Tuning a nanobody against a DUF434 domain-containing protein

The surface this nanobody covers is a stretch of beta strands, flanked by helix and loop segments, on a DUF434 domain-containing protein from Eubacteriales. It mixes aromatic and aliphatic side chains with charged ones and exposed backbone. Nothing here has been tested at the bench: the structures and all changes in binding are computed predictions.

Target sequence, possibly one domain of the protein: MAKISRRGFDENDKRWFSDKELMKLKKAKEEVEWLINRDYKIEPVVNFVSNKYQFSIRQRDAIKRSVCSYKKKMIRESKKLPIDKVSEGTIYIDGFNLIITLEVALSKGTLIIGTDENIRDLAGLRGTYKIIDKTEEALNLIGMFFNEYDPSEVIFYLDSPVSNSGNLKYKILDHTKNWKFNTDVVLVNNADIILDKLDRVVSSDAAIIDKCISYFNIAKEIIDKYIQEANIIDLNT

Starting nanobody, 112 residues: EVQLVESGGGLVQAGGSLRLSCVASGITLGNYAMAWYRQPPGNERDWVATIGAVGTLYADSVKGRFTVSRDNAKNTLYLQMNSLEPEDTATYYCWDPRRVIWGQGTLVTVSS

Backbone model:
Amino acid sequence: MAKISRRGFDENDKRWFSDKELMKLKKAKEEVEWLINRDYKIEPVVNFVSNKYQFSIRQRDAIKRSVCSYKKKMIRESKKLPIDKVSEGTIYIDGFNLIITLEVALSKGTLIIGTDENIRDLAGLRGTYKIIDKTEEALNLIGMFFNEYDPSEVIFYLDSPVSNSGNLKYKILDHTKNWKFNTDVVLVNNADIILDKLDRVVSSDAAIIDKCISYFNIAKEIIDKYIQEANIIDLNT
Amino acid sequence: EVQLVESGGGLVQAGGSLRLSCVASGITLGNYAMAWYRQPPGNERDWVATIGAVGTLYADSVKGRFTVSRDNAKNTLYLQMNSLEPEDTATYYCWDPRRVIWGQGTLVTVSS
């Protein structure tokens, strides 16, 4: 029986993302983007600006997930496939990225929508993963979405070093066995370095979508369609 | 069941060209992603190129010199390698990301 949990939920986020704090975060985001648009590196800039505002770790992470340079925004947009193209072939899924983002959405944990329109969580996978009650719900929503758009095949990539990756593989395969399209789960040492060389990728991870041939913003589509109570924070001005 | 068989490797002088082939059996290549990797002597495998449904992607070290293509009628993936350099010496593998399957490889040696 899966553990009942709220992935990515933090009671202190009411404090960190209050209306007053959001005003500061929006100003800080603008300052960060001004600098990274001038080819300054994102990590030092986020640290420098966040220190000025004395942001918490959660607020700092939110800025980092929200920003991108104009150049990177345009590159990511040029690679983004329209959702009706899902039916045209195989879909390659960054498994933990998609599933955890949906679990956070279902848990009303904090989600950040970036300048590039991708939704990212603050949950932070650190090599450990636990299957929770929201895991099956997330898989149901993925199935509902793909049942409508009918891909030829869906392949989930999971990082084998993450704890419970094997258990998650079996849960995905058992859950998806009656889907009308072929589904498989591949355990690999590092999913990022595989996915960042493929087309038709599902991920919101900047490291992947900046390098891949093309991608879908499916997490956002699923959340917008099925999880209307999700806690989405938008720092765009 | 699924097999990938590379061919076309050999010895070539710097500045020369080779075309590698990867014949697939047990699967139809169609439009799903396929890739070329290479393993220089004594080193790890490095990614070279990917062909997807519509697009292609190349490692920086081979951009402008290498071209990946496929012929679905022959169920074959190709790597055209031009302006070869000694640093291109490696065993070249085709790779199916869906099954994480490698071919046996074909050796390319570029002499200076």

Numbering runs sequentially along each chain and follows no antibody scheme. In the starting complex, CDR1 uses N31 to hydrogen bond to the backbone of target E88, and A33 to meet target Y92. Framework W47 and the CDR2 residues T50 and L57 gather around target K197, while the backbone of A53 bonds to target D199. From CDR3, W95, P97 and R98 reach target I194, Y157 and E153, respectively. Each new design is made from the best so far, called the working design, and compared with it.

The first change is V54T in the binder's CDR2, where the valine only grazes target D199. The modelled interaction gets stronger. Threonine lies against target L81 and R200, hydrogen bonds to D199 and S214, and also bonds to D199 through backbone. It has nearly the shape of valine, with a hydroxyl in place of a methyl, so the gain probably comes from offering a polar partner to a polar site without adding bulk. T54 enters the working design.

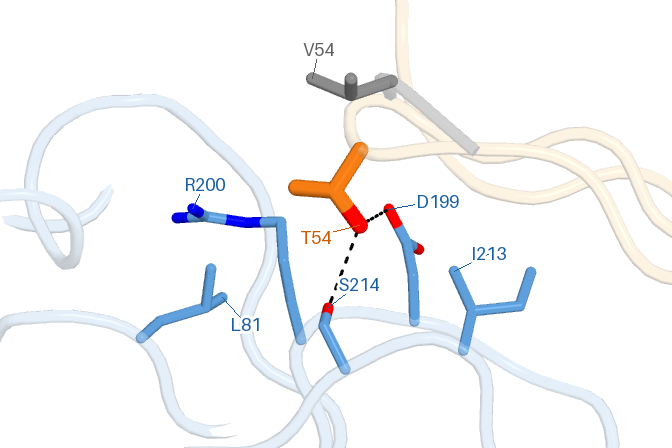
Binder change V54T beside target L81, D199, R200, I213 and S214, with the old side chain gray, the new one orange and target residues blue. Only one of the repeated predictions is pictured each time, with dashes for its possible hydrogen bonds; the text goes by what most predictions agree on, which may be fewer bonds.

In CDR3, V100G removes a side chain that lightly brushes target V186 and V188. This is predicted to diminish binding. Glycine keeps no stable contact with the target, and although binder Y32 now rests on target T90 and binder P97 on target Y92, these do not make up the difference. Even light nonpolar cover of the target valines may be useful, and glycine may also loosen the loop. V100 stays.

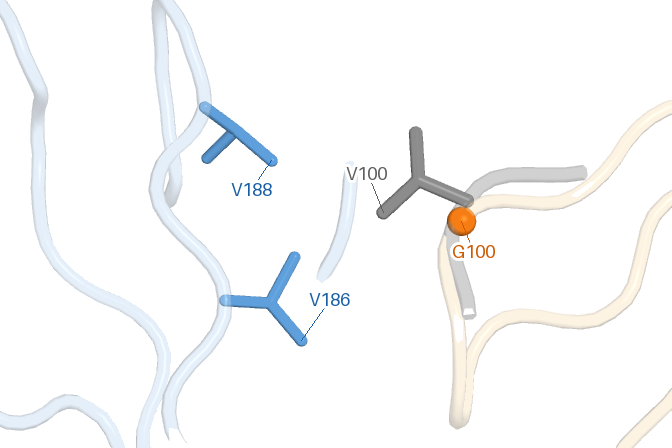
Binder change V100G with target V186 and V188.

T54M puts a long, nonpolar side chain in place of the CDR2 threonine that touches target L81 and R200 and bonds to D199 and S214. The modelled interaction weakens. Methionine makes only glancing contact with D199, and the hydrogen bonds are gone. Since valine also sits loosely here, the site seems to favor a compact hydroxyl over a hydrophobic group, short or long. The working design keeps T54.

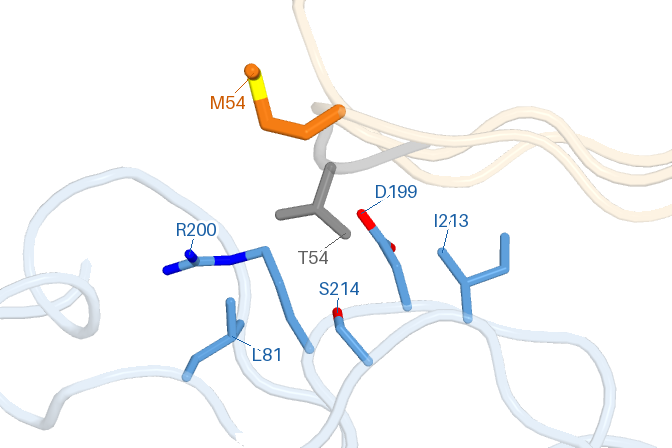
Binder change T54M among target L81, D199, R200, I213 and S214.

Next door in CDR2, G55F adds an aromatic ring where glycine just skims target I213. Predicted binding falls sharply. The model cannot place this nanobody on the target with confidence, so there are no new contacts to interpret. The ring may not fit, or the loop may depend on backbone angles that glycine adopts easily. The change is dropped.

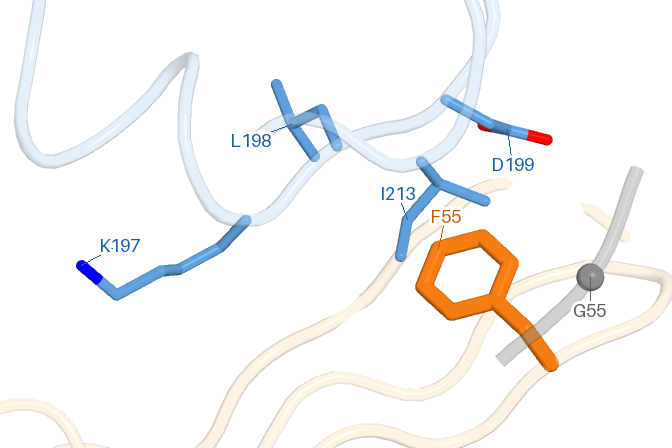
Binder change G55F with target K197, L198, D199 and I213.

V100L lengthens the CDR3 side chain that sits at the edge of contact with target V186 and V188. The change is predicted to boost binding. Leucine settles against these valines, its extra carbon apparently closing the gap to a nonpolar patch on the strand. The order of glycine, valine and leucine fits a benefit from greater hydrophobic reach. The working design now carries T54 and L100.

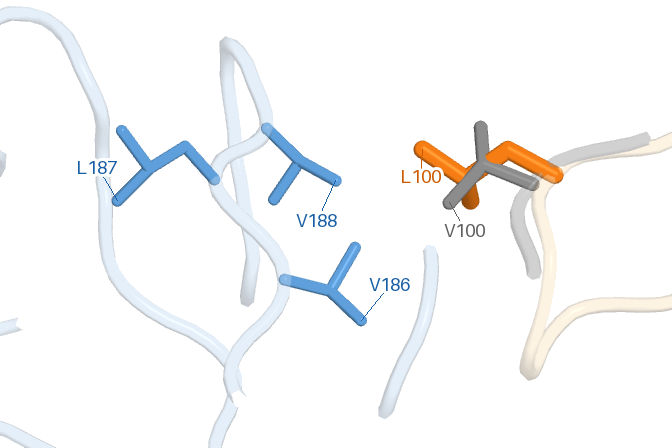
Binder change V100L next to target V186, L187 and V188.

G55R swaps the CDR2 glycine, with its faint contact to target I213, for a long, positively charged residue. The modelled interaction becomes much weaker. Arginine lies along I213 and hydrogen bonds to its backbone, but binder T54 loses its contact with target L81 and its bonds to D199. A shift in the loop likely costs more than the new contacts return, and G55 is retained.

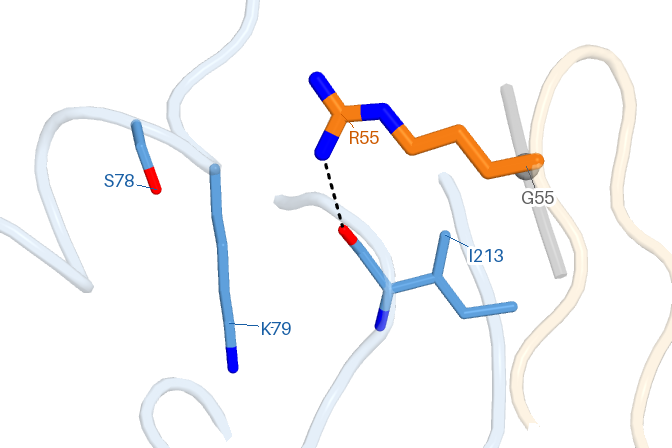
Binder change G55R with target S78, K79 and I213.

At the start of CDR2, T50A trims a threonine that hydrogen bonds to the backbone of target K197 and nestles against K197 and I213. The result is a large predicted loss of binding. Alanine still touches K197, but the hydrogen bond and the I213 contact disappear, while binder Y32 gains contact with target T90. Threonine probably anchors this region with its hydroxyl and methyl together, though alanine removes both and cannot show which matters more. T50 remains.

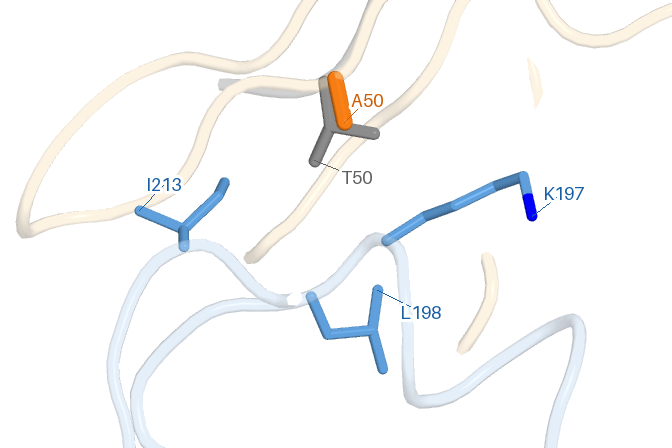
Binder change T50A beside target K197, L198 and I213.

G55A adds just a methyl group to the CDR2 glycine that grazes target I213. Here the modelled interaction gets far weaker. Alanine touches I213 no more than glycine does, and binder T54 again lets go of target L81 and its bonds to D199. That so small an addition disturbs the neighbor suggests a need for glycine's backbone freedom, or almost no spare room in the turn. The working design is unchanged.

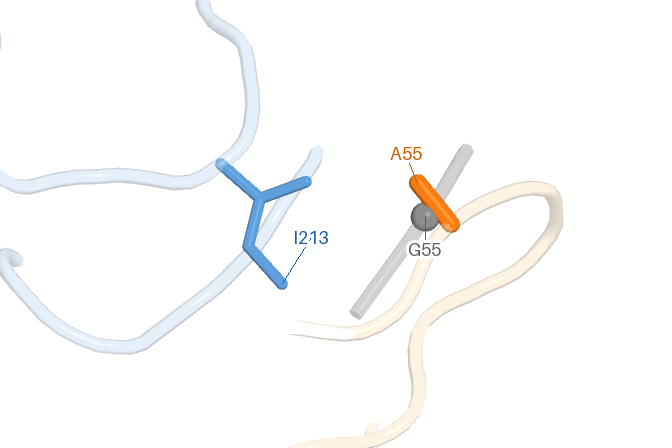
Binder change G55A with target I213.

G52Y places a large aromatic residue at another CDR2 glycine, one in slight contact with target D199 and I213. This is predicted to diminish binding greatly. No reliable bound arrangement emerges, so the explanation is tentative. G52 lies close to the target loop that binder A53 and T54 bond to, and a tyrosine could block that approach. Glycine is kept.

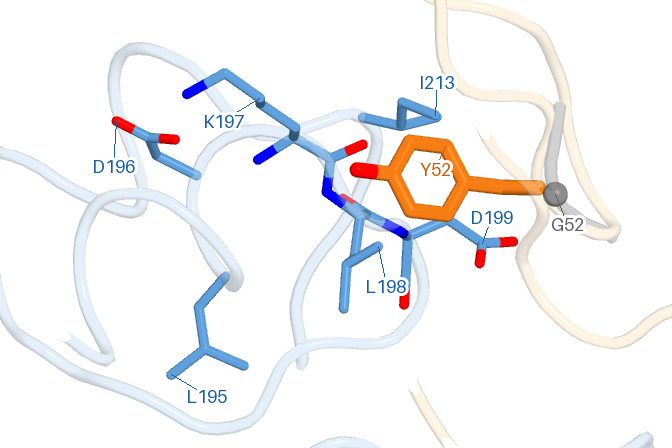
Binder change G52Y, laid onto the working design's pose, with target L195, D196, K197, L198, D199 and I213.

In CDR1, N31D turns the asparagine that hydrogen bonds to the backbone of target E88 into a negatively charged residue of similar shape. Predicted binding is essentially unchanged. Aspartate loses the bond and only brushes E88, as might be expected without the amide's hydrogen bond donor. The bond seems to contribute little, perhaps because water can replace it. With no gain, N31 stays.

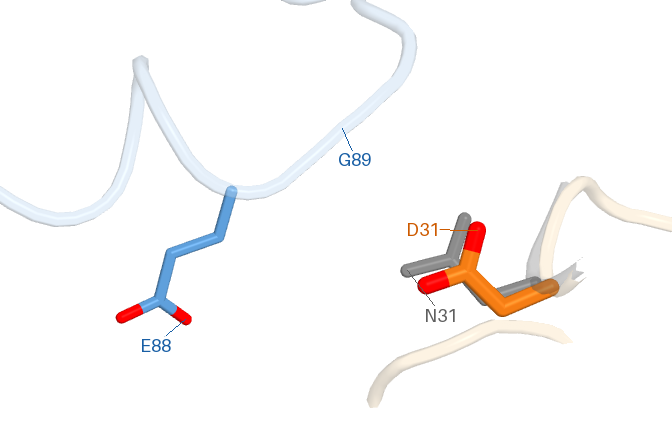
Binder change N31D near target E88 and G89.

N31L replaces the same asparagine, bonded to the backbone of target E88, with a nonpolar side chain. The modelled interaction holds about level. Leucine makes only marginal contact with E88. An amide, an acid and a hydrocarbon all fare alike, which suggests a tolerant position at the rim of the interface. The change is not carried forward.

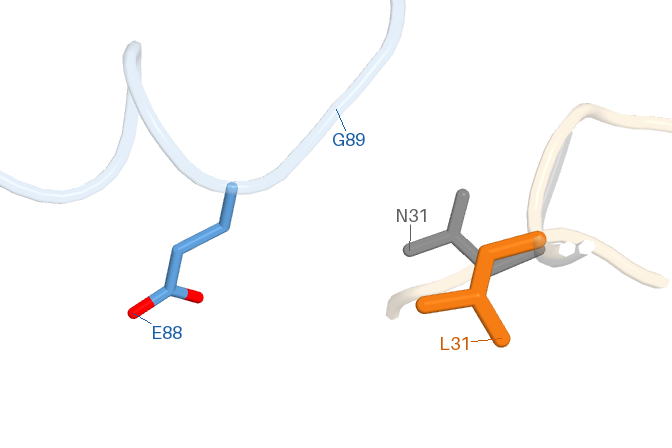
Binder change N31L near target E88 and G89.

R98M removes a positive charge from CDR3, where the arginine in the working design leans on target Y92 and forms a salt bridge with target E153. There is no clear change in predicted binding. Methionine lies against E153 and I155, and binder Y32 picks up a hydrogen bond to E153. These contacts may offset the lost salt bridge, or the bridge may be worth little to begin with. The working design retains R98.

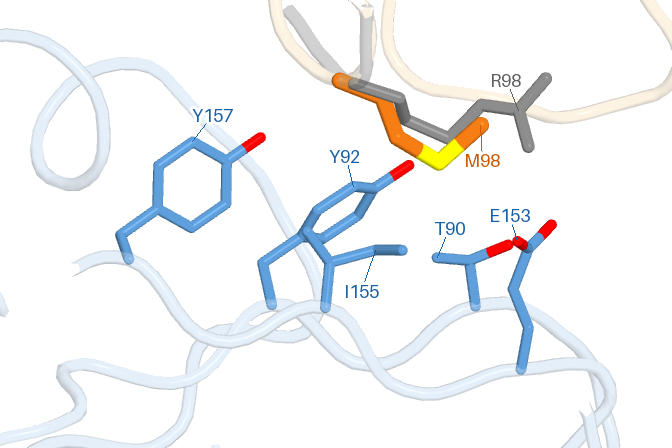
Binder change R98M with target T90, Y92, E153, I155 and Y157.

G52L brings a branched aliphatic side chain to the CDR2 glycine that skims target D199 and I213. The modelled interaction weakens drastically. As with tyrosine, the model finds no convincing way to seat the binder. A shortage of space or a strained loop would fit both results, but without a trustworthy structure neither is established. G52 stays.

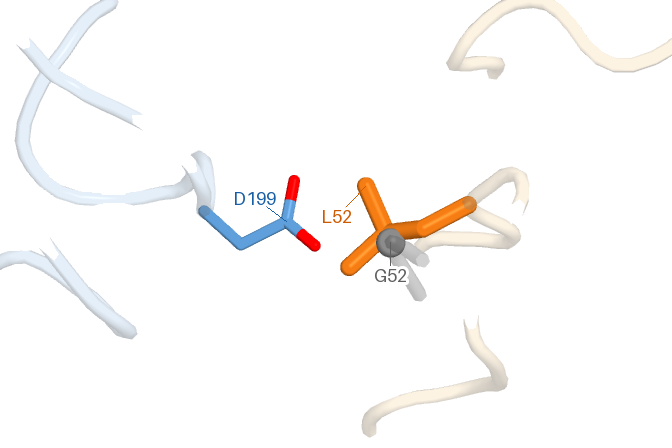
Binder change G52L with target D199.

G55N introduces a small polar amide at the CDR2 glycine that lightly meets target I213. It is predicted to diminish binding, though less severely than phenylalanine, arginine or alanine. Asparagine rests against I213, yet binder T54 once more loses its L81 contact and its bonds to D199. The penalty does not follow size, since alanine fares worse. Asparagine adopts glycine-like backbone angles more readily than most residues, so loop geometry is the likelier explanation. G55 is kept.

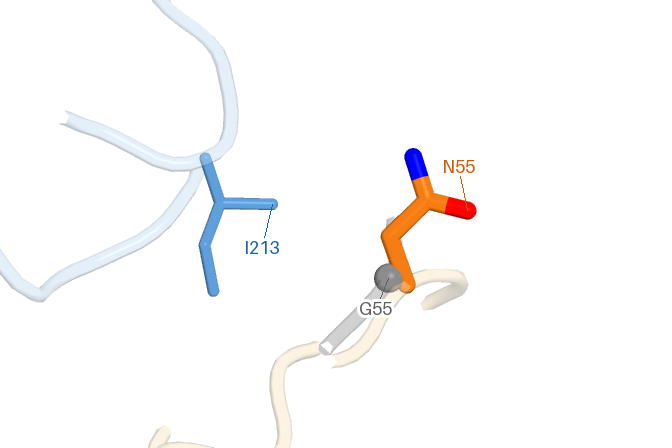
Binder change G55N with target I213.

The best design overall carries V54T and V100L. Its interface is modelled with confidence, and it is predicted to bind much more strongly than the starting nanobody.

Final sequence: EVQLVESGGGLVQAGGSLRLSCVASGITLGNYAMAWYRQPPGNERDWVATIGATGTLYADSVKGRFTVSRDNAKNTLYLQMNSLEPEDTATYYCWDPRRLIWGQGTLVTVSS

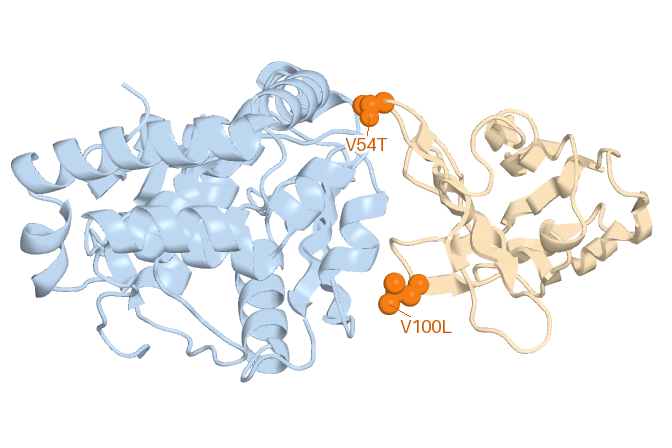
The whole final complex, with the target pale blue, the binder pale orange and the side chains that differ from the start shown as orange spheres.

On this target, the predictions favor a close-fitting CDR2 with small polar side chains, paired with hydrophobic reach from CDR3. Binder position 50 does well with threonine against target K197 and I213, and position 54 with threonine, whose hydroxyl suits target D199 and S214. Position 100 favors leucine, long enough to cover target V186 and V188. Binder A33, W47, A53, L57, W95 and P97 also hold contacts in the model, though their importance is untested. Positions 31 and 98 accept the alternatives tried without clear gain or loss. The predictions argue against shortening the side chain at 50 or 100, putting a nonpolar one at 54, placing bulk at 52, or replacing glycine at 55, where even a residue that makes new contacts can cost T54 its hold on target D199.